Target, methylsterol monooxygenase 2-2 from Streptophyta: MASFVESGWQYLVTHFSDFQLACIGSFLLHESVFFLSGLPFIFLERQGFLSKYKIQTKNNTPAAQGKCITRLLLYHFSVNLPLMLASYPVFRAMGMRSSFPLPSWKEVSAQILFYFIIEDFVFYWGHRILHSKWLYKNVHSVHHEYATPFGLTSEYAHPAEILFLGFATIVGPALTGPHLITLWLWMVLRVLETVEAHCGYHFPWSLSNFLPLYGGADFHDYHHRLLYTKSGNYSSTFVYMDWIFGTDKGYRRLKTLKENGDMKQT

Starting binder, a nanobody of 116 residues: QVQLQESGGGLVQAGGSLRLSCAASGNIDDIDEMGWYRQAPGKEREFVAGILIDYTYYADSVKGRFTISRDNAKNTVYLQMNSLKPEDTAVYYCAAGDYDRDTLYWGQGTQVTVSS

Predicted starting complex, target first:
Amino acid sequence: MASFVESGWQYLVTHFSDFQLACIGSFLLHESVFFLSGLPFIFLERQGFLSKYKIQTKNNTPAAQGKCITRLLLYHFSVNLPLMLASYPVFRAMGMRSSFPLPSWKEVSAQILFYFIIEDFVFYWGHRILHSKWLYKNVHSVHHEYATPFGLTSEYAHPAEILFLGFATIVGPALTGPHLITLWLWMVLRVLETVEAHCGYHFPWSLSNFLPLYGGADFHDYHHRLLYTKSGNYSSTFVYMDWIFGTDKGYRRLKTLKENGDMKQT
Amino acid sequence: QVQLQESGGGLVQAGGSLRLSCAASGNIDDIDEMGWYRQAPGKEREFVAGILIDYTYYADSVKGRFTISRDNAKNTVYLQMNSLKPEDTAVYYCAAGDYDRDTLYWGQGTQVTVSS
């Protein structure tokens, strides 16, 4: 029996061009995953559901949430879509293909693991640099406007920062020349992770409770707190760079205090 | 380096209230955590209250009576002390922690005396 994946991919390559799959397909996939994964957290916040798992006690107003969505729709169609369409020559230069045979599960797994490692390395240093005085004031402060993240805030940022995030995401694939299906998987995993990191909730089933070195929402929510002069917790997905350079010490102190004492959020 | 200046100490009757202030200056971007300690005559310096980001925590002896807060615009931390008891008599010290340098900065202290 041909797998469900093989049959579905055969349909796609039969009915759509390489350009349509690489650019238009990727954009539609990104938008679908981003909004389907992120909108439920706005619903939870507005209805008060699962509020015992909220990391911060403060809620965003509907007006603040609406501003975020409006800005996202504007930038996704006016900046991200044109850049995706214009990036087709880059996909070809990387050696990307959409044809059969599909890559082996071993190749996909090894590539995805490598992409997480290299992306966290690049992101950590770029993100730490974005917290320099000038770059924070003029670029990164847009992303920090929402000190209480709610999922969709993951992509609320200055266009220059969005370009940097794209660079951090594509460096791994550019080194390995993966199949388009691997790029789609990588994009889905990155979108789901960044939405989860900004979701504002820490559940008993959150991956950070089970995966070693996975930061998750609790780790990244700490970073978005603007009560200190330095944020820490600069890693994207896995926190090995923060551990190596000691930029998670405030977060570790907070976890210790929560275990040992009565903490109140003001 | 970081400099801490306490103020607001004094003499007060039991059951009264005082508000201590601690203004931070210098390399304030290096500060991760702030708090208050106290030292009574002949005793060791003991923790009173702390603030990390927007989380506050207290020693058991002062819970419900003392409140720590911060004004980020003024780089100032406050300790509101209510229902004061004679055993609260001590020199109160402001402290600031810098985790990157493993350094703890101290103020010079302010005397609080609670008369019976």

The site on the target includes a helix bearing Lys249, Gly250, Arg253, Leu254 and Leu257, a helical segment with Tyr222 and Arg225, a loop from Leu227 to Ser231, and the C-terminal tail ending at Thr266. It mixes positive charges with hydrophobic surface, and the nanobody meets it with all three CDR loops. Nanobody residues are numbered sequentially along the chain.

All structures and changes in binding described here are predictions, with no measurement behind them. Each trial makes one or more swaps in the template, the best design so far, and is compared with it.

Trial 1 is Leu52→Ile + Asp100→Thr. In CDR2, Leu52 rests against target Arg253 and Leu254, while Asp100 in CDR3 forms a salt bridge with target Lys230. The modelled interface improves, and both swaps enter the template. Ile52 keeps the same partners, whereas Thr100 hydrogen-bonds to the backbone of target Gly246. Binder Asp98 also loses its bridge to Lys230, so these charge pairs appear dispensable, but the trial cannot apportion the gain between the swaps.

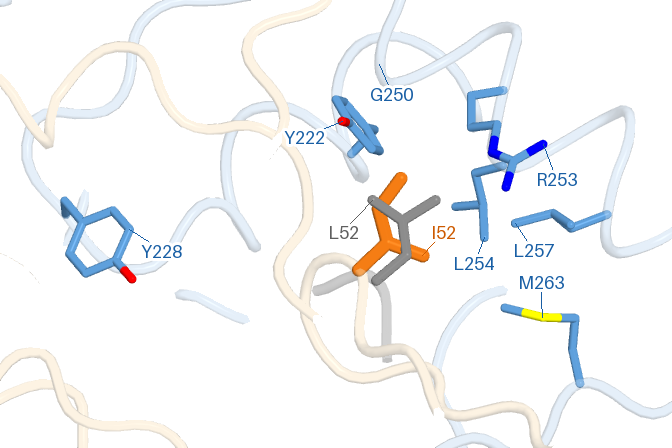
Leu52→Ile beside target Arg253 and Leu254, with the old side chain gray, the new one orange and target residues blue. Only one of the repeated predictions is pictured each time, with dashes for its possible hydrogen bonds; the discussion ignores those that don't recur across predictions.

Trial 2 makes the CDR1 swap Asp30→Trp, where the aspartate only grazes target Lys230. The variant ranks better and becomes the template. Trp30 lies against target Ser231 and Thr247, suggesting that its broad ring covers surface the short carboxylate left unused.

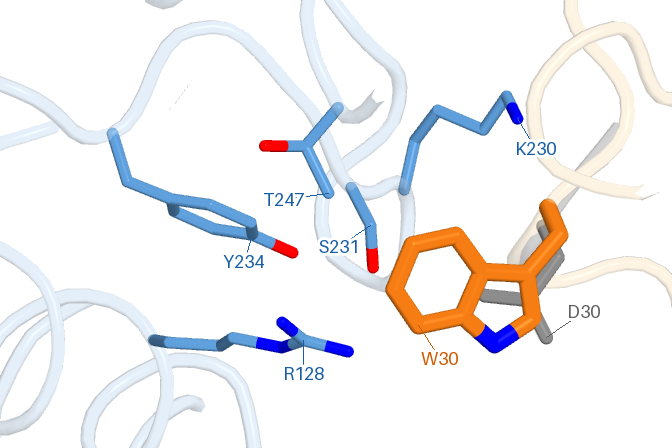
Asp30→Trp among target Lys230, Ser231, Tyr234 and Thr247.

In trial 3, Tyr99→Trp alters a CDR3 residue that leans on target Lys249 and Arg253. The swap is computed to be favorable and is kept. The partners stay the same, but the larger ring probably covers more of their long side chains, and aromatic faces pair well with positive groups.

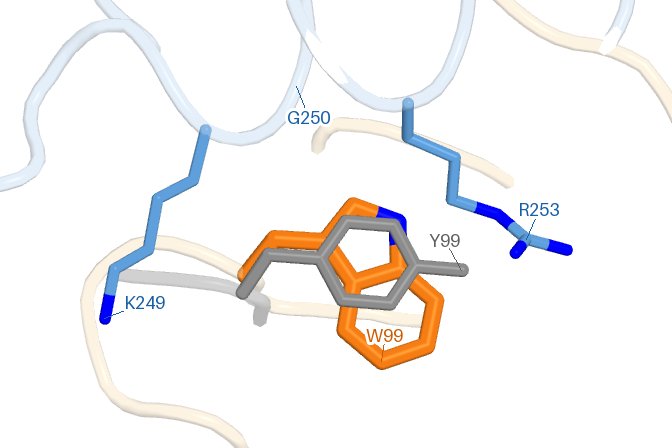
Tyr99→Trp next to target Lys249, Gly250 and Arg253.

Trial 4 tests Asp102→Gly at a CDR3 position that forms a salt bridge with target Lys249. The modelled interface deteriorates, so Asp102 stays. Glycine makes no lasting contact with the target. The missing charge pair is the simplest explanation, although a more flexible loop could contribute.

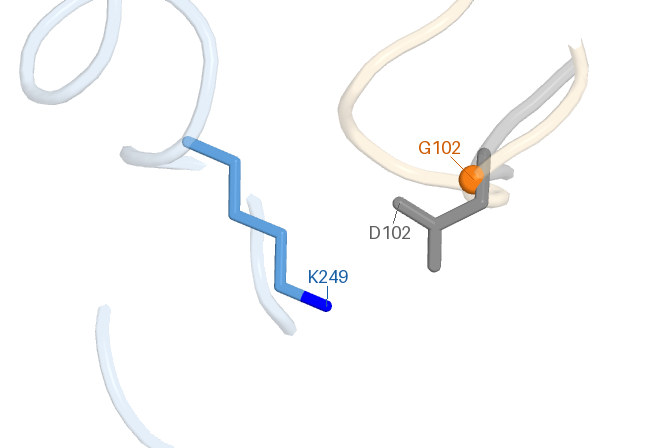
Asp102→Gly near target Lys249.

Trial 5 is Tyr57→Lys in CDR2. The tyrosine hydrogen-bonds to target Arg253 and sits against target Leu257 and Met263. This variant ranks far worse and is discarded. Its position on the target cannot be predicted reliably, so the new contacts are unknown. Plausibly, lysine lacks the ring that suits the hydrophobic pair and brings a positive charge close to the arginine.

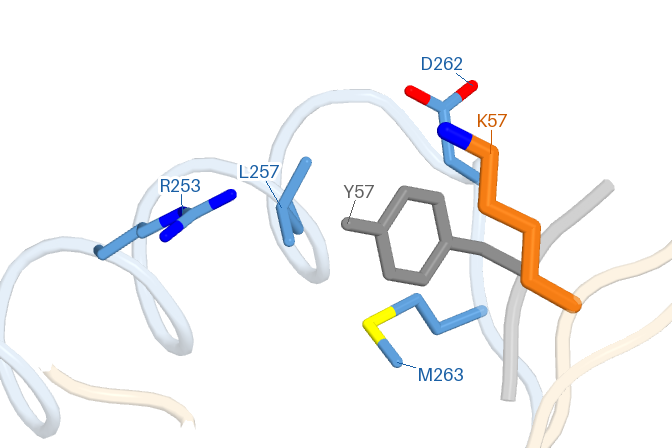
Tyr57→Lys with target Arg253, Leu257, Asp262 and Met263.

Trial 6 combines Asp32→Asn + Asp54→Leu. Asp32 in CDR1 lies against target Gly250. Asp54 in CDR2 forms a salt bridge with target Arg225 and hydrogen-bonds to target Gln265, while its backbone binds target Thr266. The pair is computed to be strongly unfavorable, and neither swap is kept. No dependable binding arrangement emerges. Removing two negative charges opposite a basic site may be responsible, but either swap could account for the loss.

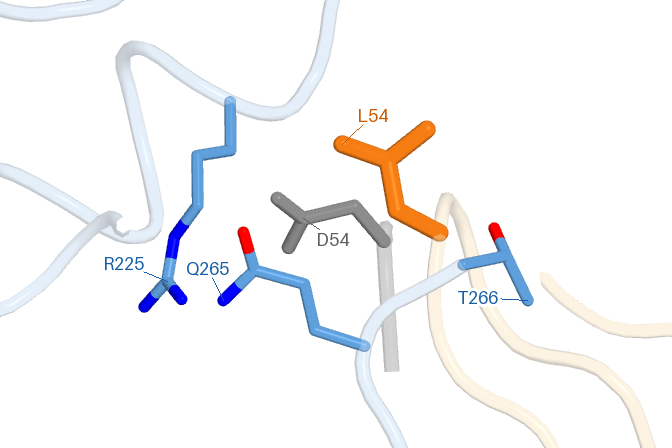
Asp54→Leu beside target Arg225, Gln265 and Thr266.

Trial 7, Ile51→Val, shortens a CDR2 residue that has no persistent contact with the target. The variant ranks about level with the template, which is retained. Valine also stays clear of the target, and so conservative a change probably disturbs little. Binder Ile52 loses contact with target Gly250, and binder Asn75 with target Tyr228, at no evident cost.

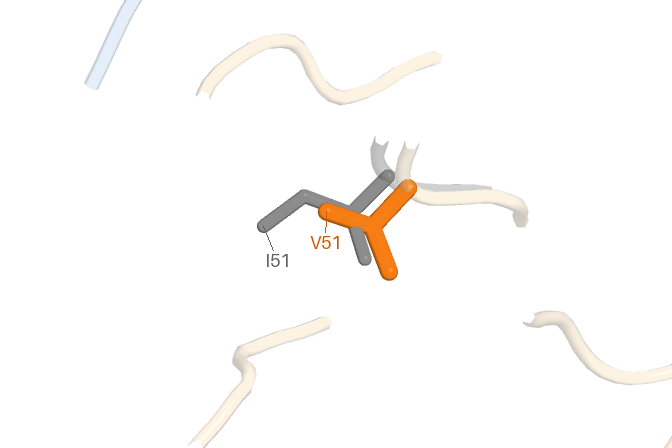
Ile51→Val, with no target residue near enough to be drawn.

Trial 8 makes the swaps Asp29→Glu + Asp32→Asn + Asp54→Leu. Asp29 in CDR1 touches target Lys230 and shares a backbone hydrogen bond with it. As before, Asp32 meets target Gly250, and Asp54 engages target Arg225 and the tail. The design ranks worse, and the template stands.

Glu29 still touches Lys230 but loses the backbone bond, and Asn32 trades Gly250 for a hydrogen bond to target Tyr222. Leu54 gives up the salt bridge and the bond to Gln265, yet lies against target Gln56, Arg225 and Gln265 and preserves the backbone bonds to Thr266. The setback is milder than in trial 6, hinting that Glu29 helps in this combination, though the source of the loss remains unresolved.

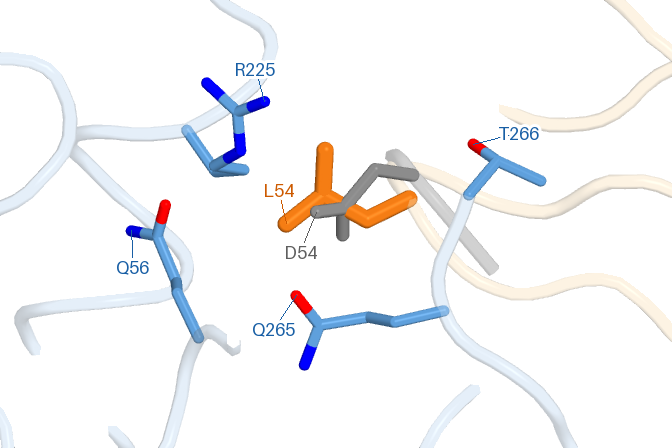
Asp54→Leu among target Gln56, Arg225, Gln265 and Thr266.

In trial 9 the swap is Ile52→Pro, at a residue that contacts target Gly250 and Leu254. The modelled interface deteriorates sharply, and isoleucine remains. Proline only brushes target Leu254 and Leu257, and several CDR1 contacts disappear. Its ring probably fills the space poorly and may distort the CDR2 backbone.

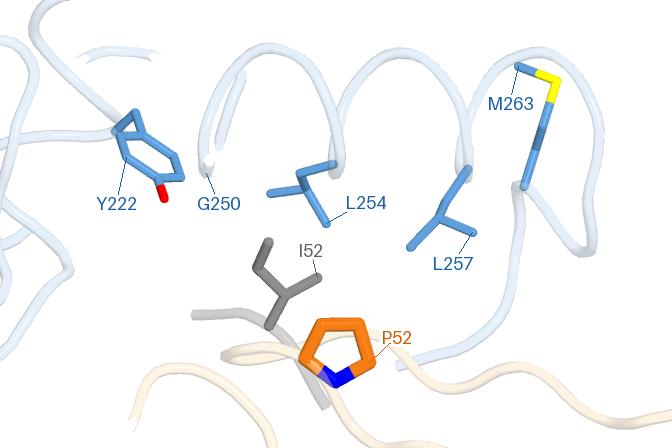
Ile52→Pro near target Gly250, Leu254 and Leu257.

Trial 10, Ile52→Leu, restores the starting residue where isoleucine meets target Gly250 and Leu254. The swap is computed to be unfavorable and is dropped. Leucine reaches target Tyr222, Arg253 and Leu254, while neighboring binder Ile53 loses its contact with Leu254. These contacts do not clearly explain the result. Isoleucine's branch close to the backbone may shape the loop better, which would suggest that it contributed to the gain in trial 1.

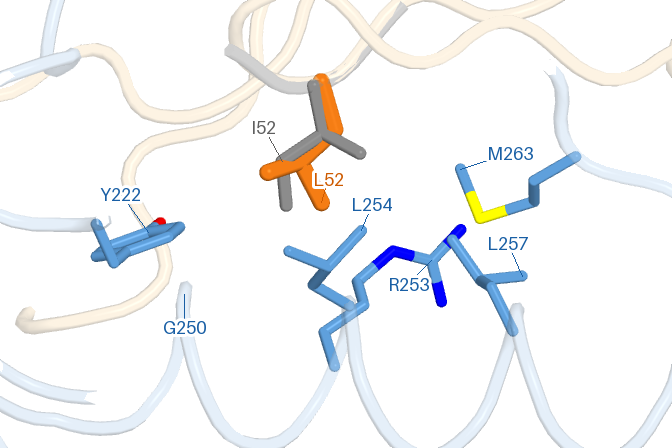
Ile52→Leu among target Tyr222, Gly250, Arg253 and Leu254.

Trial 11 applies Trp99→Gln to the ring lying on target Lys249 and Arg253. The variant ranks much worse, so tryptophan is retained. The prediction yields no trustworthy placement for this binder. Still, tryptophan ranks above both tyrosine and glutamine in their respective trials, consistent with a preference for a large aromatic surface.

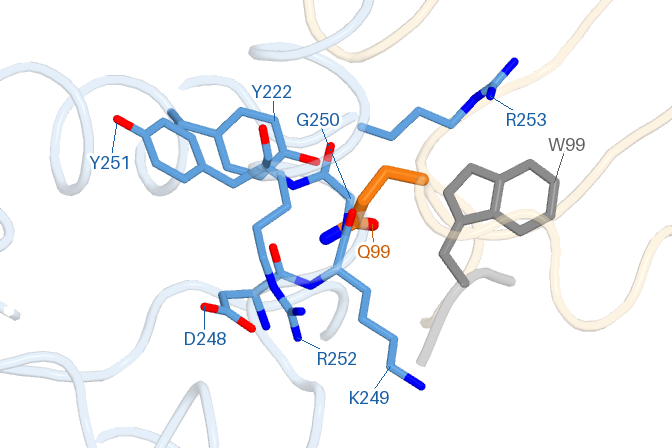
Trp99→Gln near target Lys249, Gly250 and Arg253, with the variant superimposed on the template's pose.

Trial 12 is Ile28→Val in CDR1, where isoleucine touches target Tyr228. The modelled interface is essentially as good as before, and the template keeps Ile28. The shorter valine no longer stays in contact with the tyrosine, which suggests that this contact adds little.

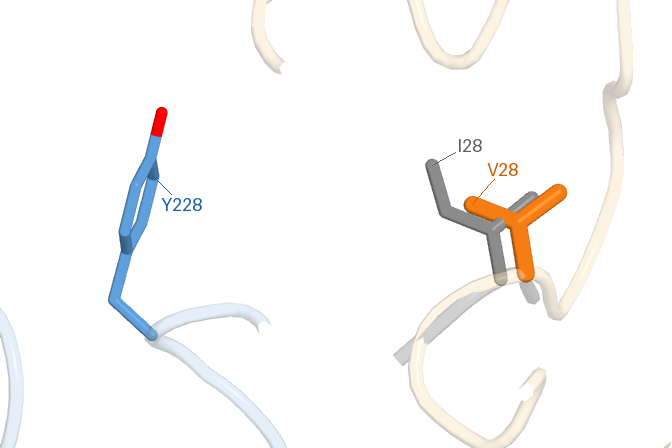
Ile28→Val beside target Tyr228.

In trial 13, Asp32→Gly removes the side chain of the residue facing target Gly250. The swap is computed to be highly unfavorable and is not adopted. The binder's placement becomes uncertain, leaving the cause open. Aspartate may supply useful negative charge near the basic helix or help hold CDR1 in shape. Either role would also fit the losses in both trials containing Asn32.

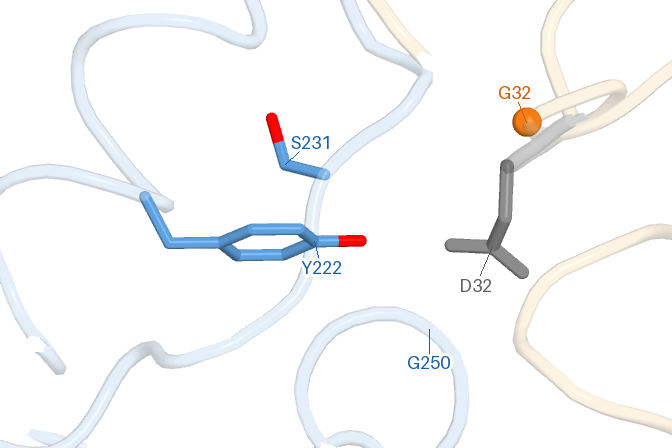
Asp32→Gly with target Tyr222, Ser231 and Gly250.

Trial 14 tests Glu33→Gln, at a CDR1 residue that lies along target Arg253 and forms a salt bridge with it. The modelled interface deteriorates greatly, and Glu33 stays. Glutamine makes only faint contact with the arginine. Binder Asp32 takes over the salt bridge, but leaves target Gly250. Because glutamine is nearly the same size as glutamate, the likely requirement is a negative charge at this particular position.

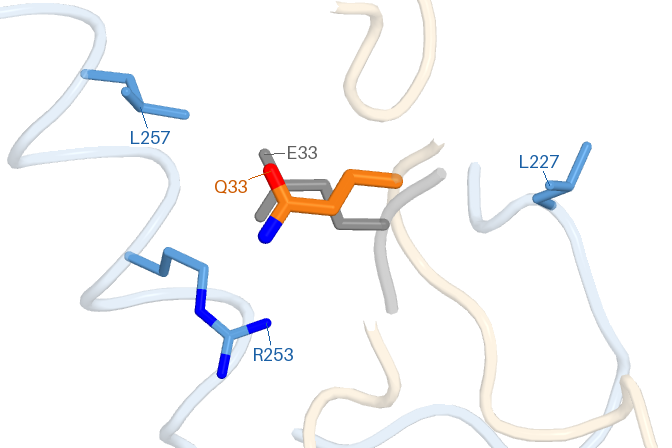
Glu33→Gln near target Leu227, Arg253 and Leu257.

Trial 15 combines Asp29→Glu + Ile53→Ala + Asp54→Leu. Asp29 has its backbone bond to target Lys230, and Ile53 in CDR2 contacts target Tyr222, Arg225 and Leu254. Asp54 pairs with Arg225 and binds the target's tail. The design ranks better, and all three swaps join the template.

Glu29 keeps the bond to Lys230 and adds one from its backbone to target Ser231. Ala53 touches only Tyr222, and Leu54 again lies against Gln56, Arg225 and Gln265 with its backbone bonded to Thr266. Binder Ile51 and framework Arg70 now reach target Leu227. The smaller alanine may let the binder settle closer to that loop, but no single swap can be credited. Leu54 is evidently acceptable in this setting, which casts further suspicion on Asn32 in the earlier combinations.

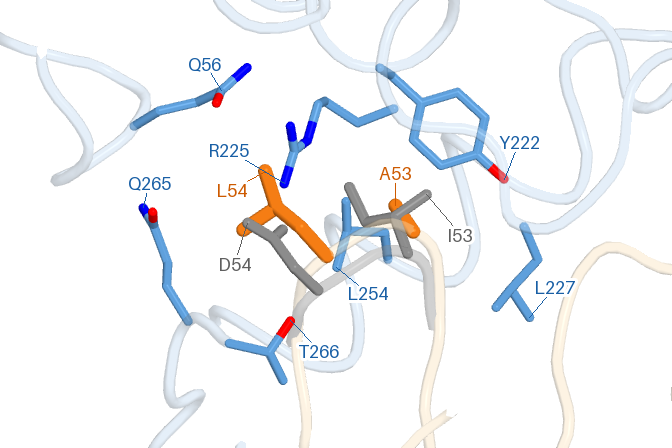
Ile53→Ala + Asp54→Leu among target Gln56, Tyr222, Arg225, Gln265 and Thr266.

The design from trial 15 is the best overall. It ranks far better than the starting nanobody, and its interface is predicted with confidence. It carries Asp29→Glu + Asp30→Trp + Leu52→Ile + Ile53→Ala + Asp54→Leu + Tyr99→Trp + Asp100→Thr.

Final sequence: QVQLQESGGGLVQAGGSLRLSCAASGNIEWIDEMGWYRQAPGKEREFVAGIIALYTYYADSVKGRFTISRDNAKNTVYLQMNSLKPEDTAVYYCAAGDWTRDTLYWGQGTQVTVSS

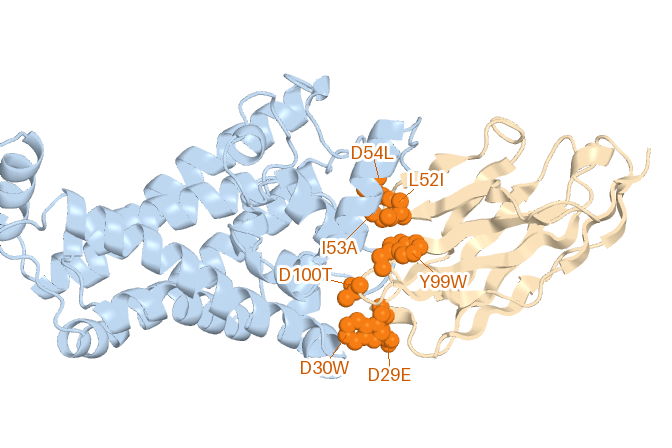
The whole final complex, with the target pale blue, the binder pale orange and side chains that differ from the start as orange spheres.

Against this target, the predictions favor a binder that meets the basic helix with both acids and aromatic rings. Binder Glu33 pairs with target Arg253 and binder Asp102 with target Lys249, while binder Trp99 lies against both basic side chains. The binder also does best with Tyr57 beside target Arg253, Leu257 and Met263, Ile52 against target Leu254, and Asp32 facing target Gly250.

Around that core, the predictions favor tryptophan at binder position 30, near the target's Lys230 loop, and the best design makes backbone hydrogen bonds to that loop and to the tail. Binder Glu29, Ala53 and Leu54 are supported only as a group, and Thr100 only together with Ile52. Valine makes little difference at 28 or 51.

The changes to avoid, by these predictions, are removing the acids at binder positions 32, 33 or 102, exchanging the rings at 57 or 99 for flexible polar side chains, and placing proline or, less severely, leucine at 52. The acids at 30, 54 and 100 are all gone from the best design, so the placement of negative charge appears to matter more than its total amount.